Design review: a helical minibinder for a Jeotgalibaca general stress protein

The target, a general stress protein from Jeotgalibaca or possibly one domain of it: MKEEKWTQKEKIKKIIALTKDIKIALFTTIAPEGIVTRPMVTQQTEFDGVLWFFTFEDTAKIEEIRENSNVNIAYADKKDTFVSIRGTAEVVKDDAKKEALWNKAYEAVFDTHYDDPKLVLIKVQVESAEFWESGSTLKTAFRFVTNMLGKDHKDLGTNETVEFDE

The starting binder, 64 residues long: SEEERREDVALLSLAAYNASNGDVRGFRRRVRKIAKLYGFNEAQVDEMVDAATVDFYAAEKAKQ

Predicted starting complex, target first:
Amino acid sequence: MKEEKWTQKEKIKKIIALTKDIKIALFTTIAPEGIVTRPMVTQQTEFDGVLWFFTFEDTAKIEEIRENSNVNIAYADKKDTFVSIRGTAEVVKDDAKKEALWNKAYEAVFDTHYDDPKLVLIKVQVESAEFWESGSTLKTAFRFVTNMLGKDHKDLGTNETVEFDE
Amino acid sequence: SEEERREDVALLSLAAYNASNGDVRGFRRRVRKIAKLYGFNEAQVDEMVDAATVDFYAAEKAKQ
């Protein structure tokens, strides 16, 4: 098996390609009583190592994230594409960012406008991603380097691809 | 196609369910807006909202 090496840019482009047409992500948090998952409308156009999600501030997931910032974001479609993303979440109030991400689907789903003070963003710094592609038993795993580390923003190491013979 | 648009409405309605936080009136309003966004006529929108409302109550019951 050949080992594949991916730059940060290439990993980003691949994740965009896999998820751009998937409108709902399964967003998983850690609560005191266990692990909780709910469907959330996903960002459709941008990924730069950070995922953004709209939600209302007065929901349980916001307190869960403040207590434990570890989250998982899962995508699946009808074409047997599956993506699992691990990351660290934080709650952000930023009207400029809300406006930049806003579209008609969000307006309908939340029944409001981006400048609603109850509407907040969840910023997810992506740390790793695993995916399975349509028509393949191969699994690929990416590790991401965050901009907030004390190291250079260049790739600090190679990604690993794990392939299954099935 | 119309089938694909119906699927998109159903998928976004899952997020609308989550956002409505148990408020059936708010949920119905969101589904209506989603269905209109996808170009369905008033009769189709009414049908879709009513069908989603059945699913809303089933989902609320499952939480008990």
């Amino acid at each position: 098996m050949k080992e594949e090496k991916w730059t940060q840019k290439e990993k980003i482009k691949k994740i965009i390609a896999l998820t751009k047409d998937i409108k709902i992500a399964l967003f998983t948090t850690i609560a005191p009583e266990g692990i909780v998952t709910r469907p959330m409308v996903t960002q459709q156009t941008e990924f730069d190592g950070v995922l953004w999600f709209f939600t209302f501030e007065d929901t349980a997931k916001i307190e869960e994230i403040r207590e434990n910032s570890n989250v998982n974001i899962a995508y699946a479609d009808k074409k047997d594409t599956f993506v699992s993303i691990r990351g660290t979440a934080e709650v952000v109030k930023d009207d400029a960012k809300k406006e930049a991400l806003w579209n008609k689907a969000y307006e309908a789903v939340f029944d409001t406008h981006y400048d609603d003070p109850k509407l907040v963003l969840i910023k997810v710094q992506v740390e790793s991603a695993e995916f399975w592609e349509s028509g393949s038993t191969l699994k690929t795993a990416f590790r991401f380097v965050t901009n907030m580390l004390g190291k250079d923003h260049k790739d600090l190491g190679t990604n690993e691809t794990v392939e299954f013979d099935e | 196609s119309e089938e694909e648009r119906r699927e998109d409405v159903a998928l976004l309605s899952l997020a609308a369910y989550n956002a409505s936080n148990g408020d059936v009136r708010g949920f119905r309003r969101r589904v209506r807006k989603i269905a209109k966004l996808y170009g369905f006529n008033e009769a189709q929108v009414d049908e879709m909202v009513d069908a989603a409302t059945v699913d809303f109550y089933a989902a609320e019951k499952a939480k008990q």

All structures and binding outcomes here are computed predictions, and none has been measured in the lab.

The binder meets the target with its first two helices. On helix 1, E7 and D8 form salt bridges with target K78 and K23. Further along, L12, L14, A15, N18 and A19 rest against target V109, P39, V41, R38 and F110, respectively. Helix 2 lies along the target's helical stretch from K104 to F110 and the loop residue D111 that follows. There, binder I34 and L37 supply nonpolar contact, while R29, R30 and K33 gather around D111.

Each trial is made on the best design so far, called the current lead, and compared with it. Every change is to the binder.

Trial 1. N18Q on the binder leaves predicted binding about level with the current lead, which is the starting design. N18, on helix 1, lies against target R38. Glutamine has the same neutral amide on a chain one carbon longer, and it touches target P39 as well as R38. The extra reach appears to be worth little by itself, and the change is not kept.

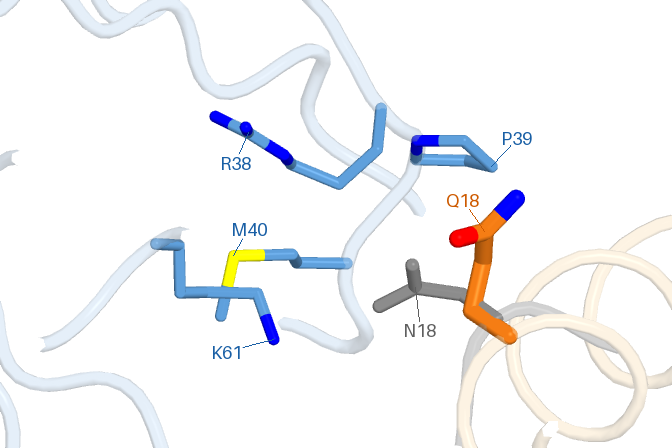
N18Q near target R38, P39, M40 and K61, with the old side chain in gray, the new one in orange and the target's residues in blue. Throughout, dashed lines are the polar contacts of just the one model drawn; a bond that most other predictions lack is treated as absent in the text.

Trial 2. L11V is computed against the current lead, and the outcome is flat for binding. L11, on helix 1, only grazes target I24, whereas the shorter, branched valine sits against it. Binder L12 also gains contact with target K23, and N18 with P39. These added contacts bring no clear predicted benefit, so L11 stays.

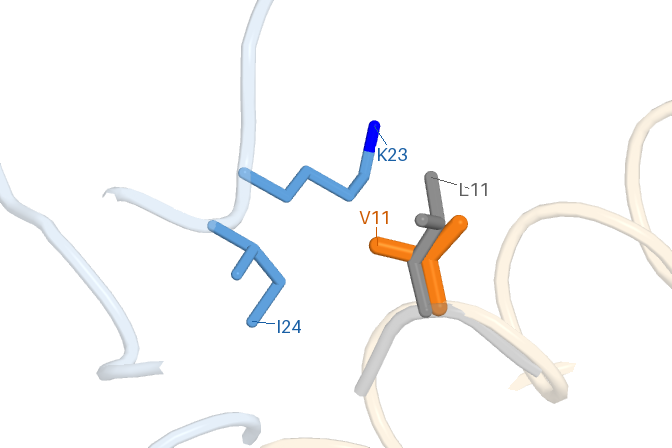
L11V beside target K23 and I24.

Trial 3. In this model, R29N and Y38Q together appear to leave the binder worse at binding the target. Both are on helix 2. The salt bridge from R29 to target D111 becomes a hydrogen bond from a neutral asparagine, and binder K33 gains further contact with D111. Y38 brushes target K23, but glutamine holds no lasting contact there. Losing a charge pair is a plausible cause, though the loss of the tyrosine may also matter. Neither change is kept.

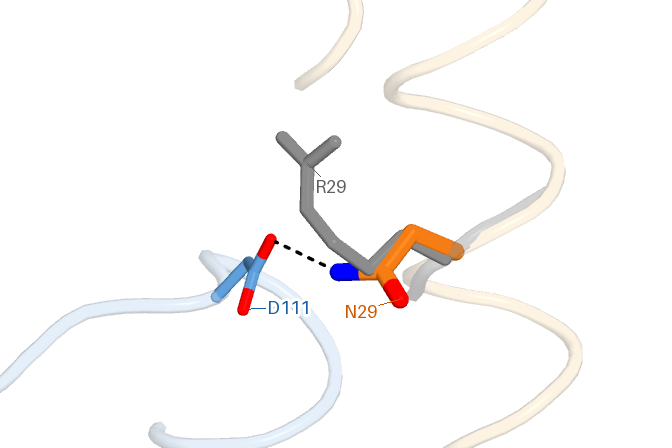
R29N beside target D111.

Trial 4. With A19F, predicted binding falls relative to the current lead. A19, on helix 1, sets its methyl group against target F110. With phenylalanine there, the model finds no reliable placement for the binder. The likely reason is that the helix already lies too close to the target to admit an aromatic ring, so alanine stays.

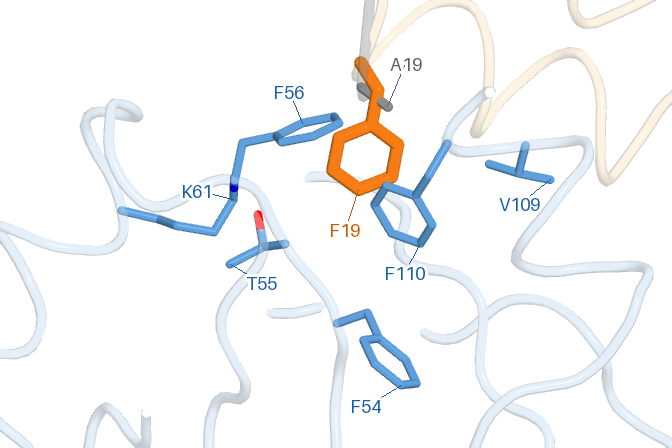
A19F among target F54, F56, K61, V109 and F110.

Trial 5. The pair E7R and L37I comes out negative for computed binding. On helix 1, the salt bridge from E7 to target K78 gives way to two positive charges close together. On helix 2, L37 touches target K104 and A105, but isoleucine, which branches nearer the backbone, retains only K104. Neighboring binder I34 also loses its contact with target A108. Charge repulsion and poorer packing could each contribute, and both changes are dropped.

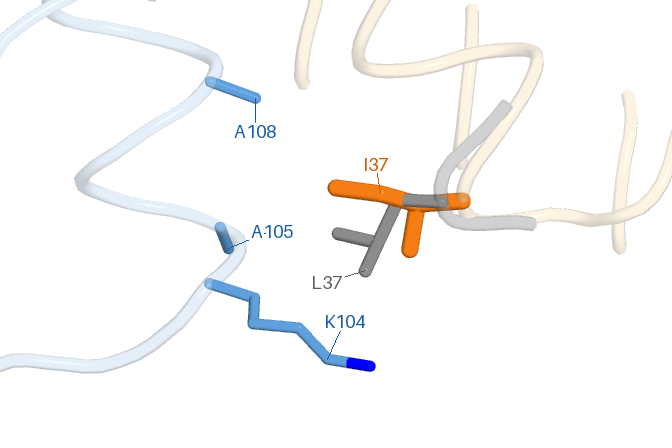
L37I beside target K104, A105 and A108.

Trial 6. L37R appears to leave the modelled binder far worse at binding the target. The leucine's contacts with target K104 and A105 give way to a complex the model cannot settle. Arginine brings a long, positively charged side chain to a spot beside a lysine, where a compact nonpolar one sat before. Both its charge and its shape probably fit poorly, and L37 is retained.

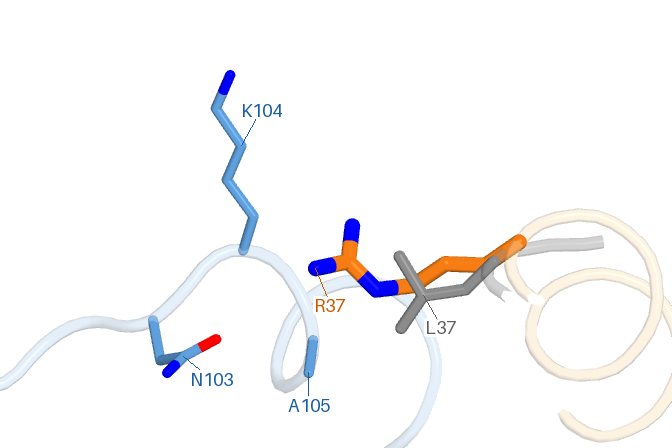
L37R beside target N103, K104 and A105.

Trial 7. Changing D8F and Y38A together lowers predicted binding. In the current lead, D8 on helix 1 lies against target K23 and forms a salt bridge with it, while Y38 on helix 2 touches the same lysine lightly. The variant has no dependable bound structure, so its contacts cannot be read. Phenylalanine cannot pair with the lysine's charge, which may explain the decline, but removing the tyrosine ring could also disturb the binder. Neither change is kept.

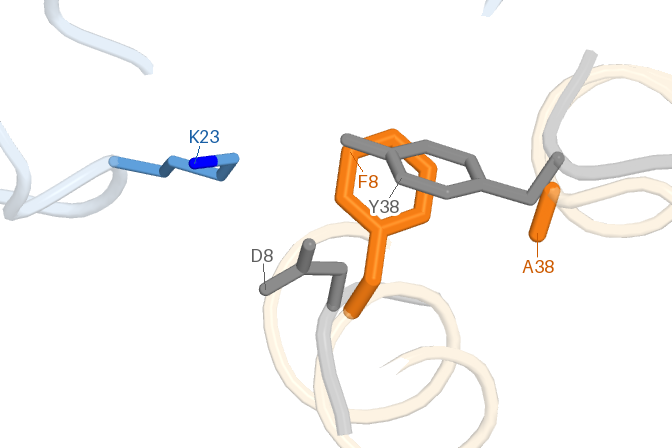
D8F and Y38A with target K23.

Trial 8. Computed against the current lead, N18E is strongly positive for binding. Like the asparagine, glutamate rests against target R38, but it also reaches target K61 and forms a salt bridge with it. Glutamine in trial 1 has nearly the same size and shape and makes no clear difference. That comparison points to the negative charge, placed between two basic residues, as the source of the gain. N18E is carried forward in the new lead.

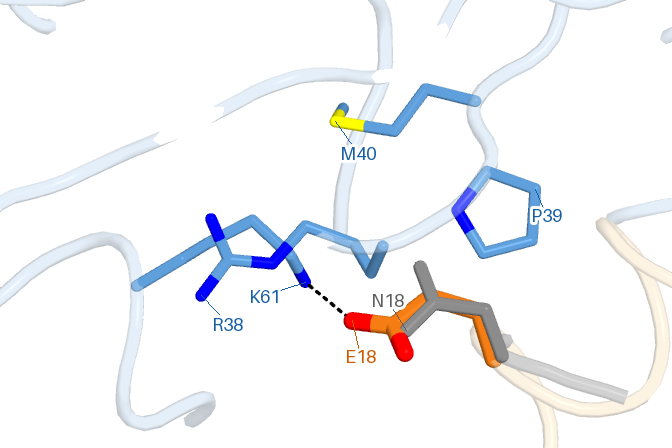
N18E near target R38, P39, M40 and K61.

Trial 9. In this model, A15G leaves the binder no better or worse at binding the target. A15, on helix 1, presses against target V41, while glycine makes only faint contact with I24, V41 and V109. Binder L11 now settles against target I24, and R29 adds contact with D111. These small gains may offset the missing methyl group. The current lead keeps A15.

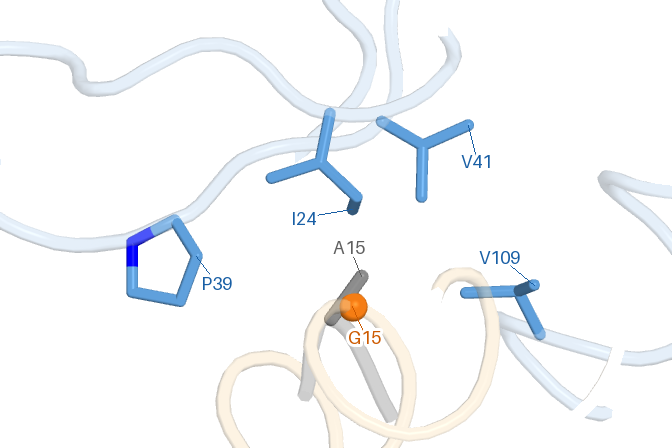
A15G facing target I24, P39, V41 and V109.

Trial 10. E18V brings predicted binding down from the current lead. Valine touches target P39 but gives up the glutamate's contacts with R38 and K61, including the salt bridge. Added contact between binder R29 and target D111 does not make up the difference. A short nonpolar side chain seems a poor substitute for an acid that reaches the basic pair, and E18 stays.

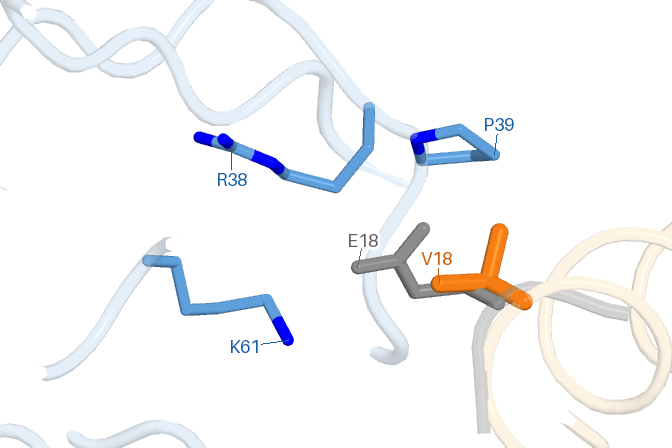
E18V near target R38, P39 and K61.

Trial 11. The computed outcome for A15R with E18M is strongly negative for binding. No trustworthy placement of the binder emerges. Arginine puts a large, charged group where alanine fits against target V41, and methionine cannot form the salt bridge with target K61. Crowding at position 15 and the loss of charge at 18 are both plausible causes, and this trial does not separate them. Both changes are dropped.

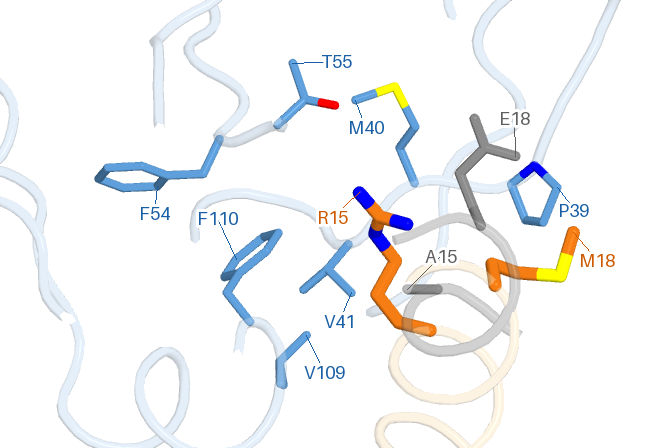
A15R and E18M among target P39, M40, V41, F54, V109 and F110.

Trial 12. A51E appears to make no real difference to modelled binding. The position is on helix 3, and neither alanine nor glutamate keeps any contact with the target. An added acid with no partner across the interface presumably has little to offer. The change is not kept.

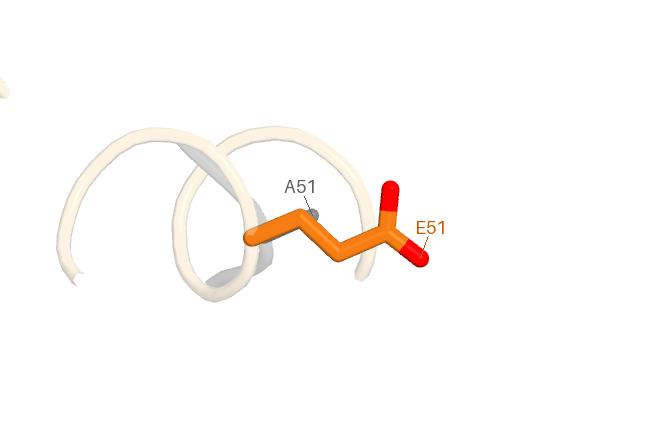
A51E, with no target residue close enough to be drawn.

Trial 13. With D8S and E18R, predicted binding drops sharply. The model no longer arrives at a dependable complex. The pair removes two acids from helix 1, those that form salt bridges with target K23 and K61. It also puts a positive charge at the position that faces target R38 and K61. The result fits a preference for acids here, although the share due to each change is unknown. The current lead stands.

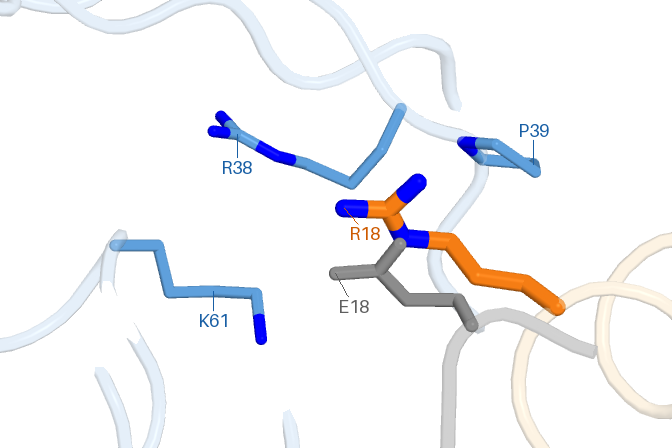
E18R near target R38, P39 and K61.

Trial 14. L11D with A15G, computed against the current lead, is positive for binding. L11 grazes target I24, and aspartate lightly touches both I24 and K23. Glycine again trades the alanine's contact with V41 for faint contacts with I24, V41 and V109. Binder L12 gains contact with target K23, and R29 with D111, but each of those gains also appears in a trial with a flat outcome.

Since A15G alone is flat in trial 9, the aspartate seems to contribute, though it is never tried without the glycine. An acid near target K23 may be favorable, but no salt bridge from D11 appears, and the contacts do not fully explain the gain. Both changes are carried forward in the new lead.

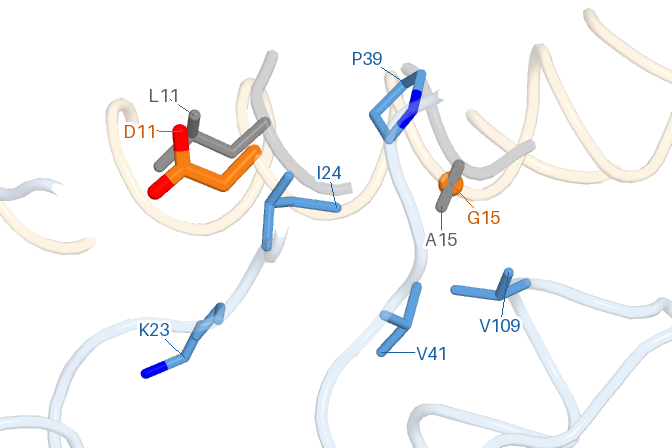
L11D and A15G facing target K23, I24, P39, V41 and V109.

Trial 15. In this model, N21D leaves binding much as it is in the current lead. The residue sits in the loop after helix 1 and has no persistent contact with the target as either amide or acid. The same kind of charge change that helps at position 18 finds no partner here, and it is not kept.

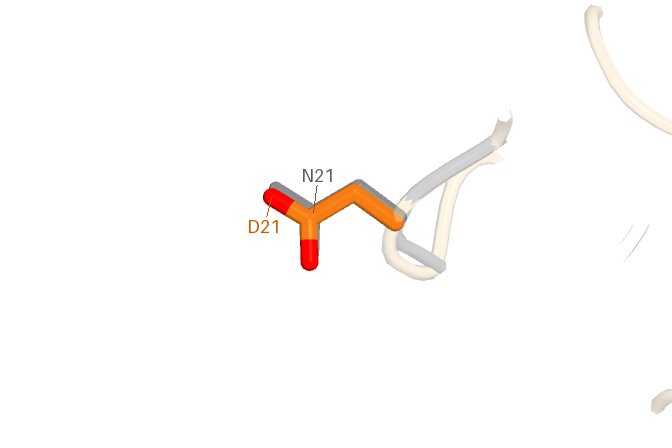
N21D, with no target residue close enough to be drawn.

Trial 16. K61E on the binder leaves predicted binding roughly unchanged. This K61 is on the binder's helix 3 and is distinct from the target lysine that pairs with E18. Neither side chain holds a contact with the target, which probably explains why reversing the charge matters so little. The current lead is unchanged.

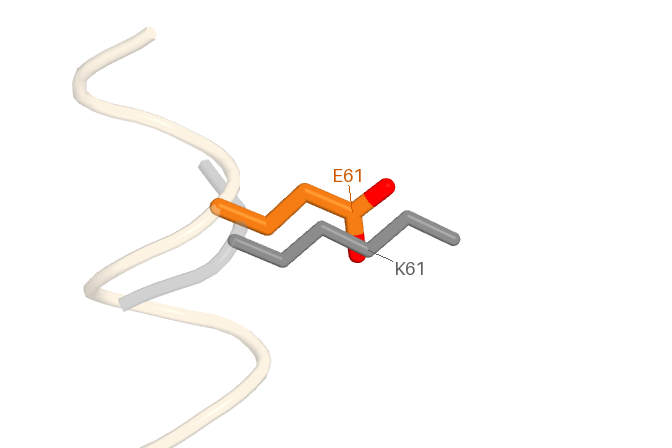
Binder K61E, with no target residue close enough to be drawn.

The best design overall is the lead from trial 14, carrying L11D, A15G and N18E. It is predicted to bind far better than the starting design, and the model is confident of its interface.

Final binder sequence: SEEERREDVADLSLGAYEASNGDVRGFRRRVRKIAKLYGFNEAQVDEMVDAATVDFYAAEKAKQ

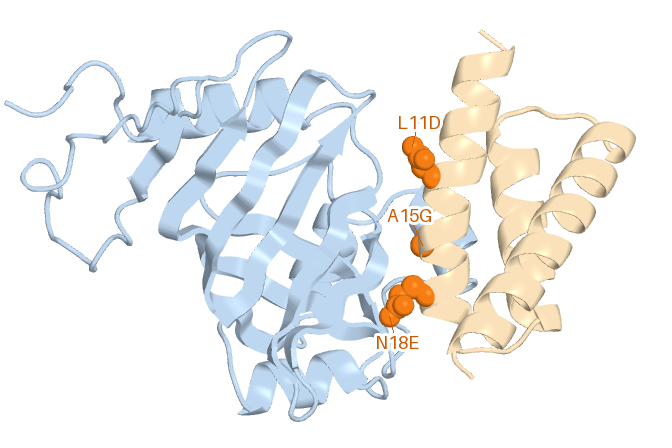
The whole final complex, with the target in pale blue, the binder in pale orange and the side chains that differ from the start as orange spheres.

The predictions favor a binder with nonpolar contacts at the center of the site and complementary charges around them. The clearest preference is for glutamate at binder position 18, against target R38 and paired with target K61. D8 pairs with target K23, and D11 nearby is favored in combination with G15. On helix 2, basic R29 and K33 pair with target D111, while R30 hydrogen-bonds to the backbone of target V109 and F110. The evidence for D8 and R29 comes only from paired changes, and R30 and K33 are never varied.

The nonpolar contact comes from binder L12 against target K23, V41 and V109, L14 against I24 and P39, I34 against A108 and V109, and L37 against K104 and A105. Of these four, only position 37 is varied, and leucine remains the preferred choice. Small residues suit the close approach of helix 1, with alanine at 19 and glycine or alanine at 15.

The predictions argue against an aromatic ring at 19, arginine at 37 and giving up the acid at 18. With less certainty, they also disfavor a bulky residue at 15 and positive charges facing the target's lysines. Charge changes away from the interface, at binder positions 21, 51 and 61, offer no clear predicted gain.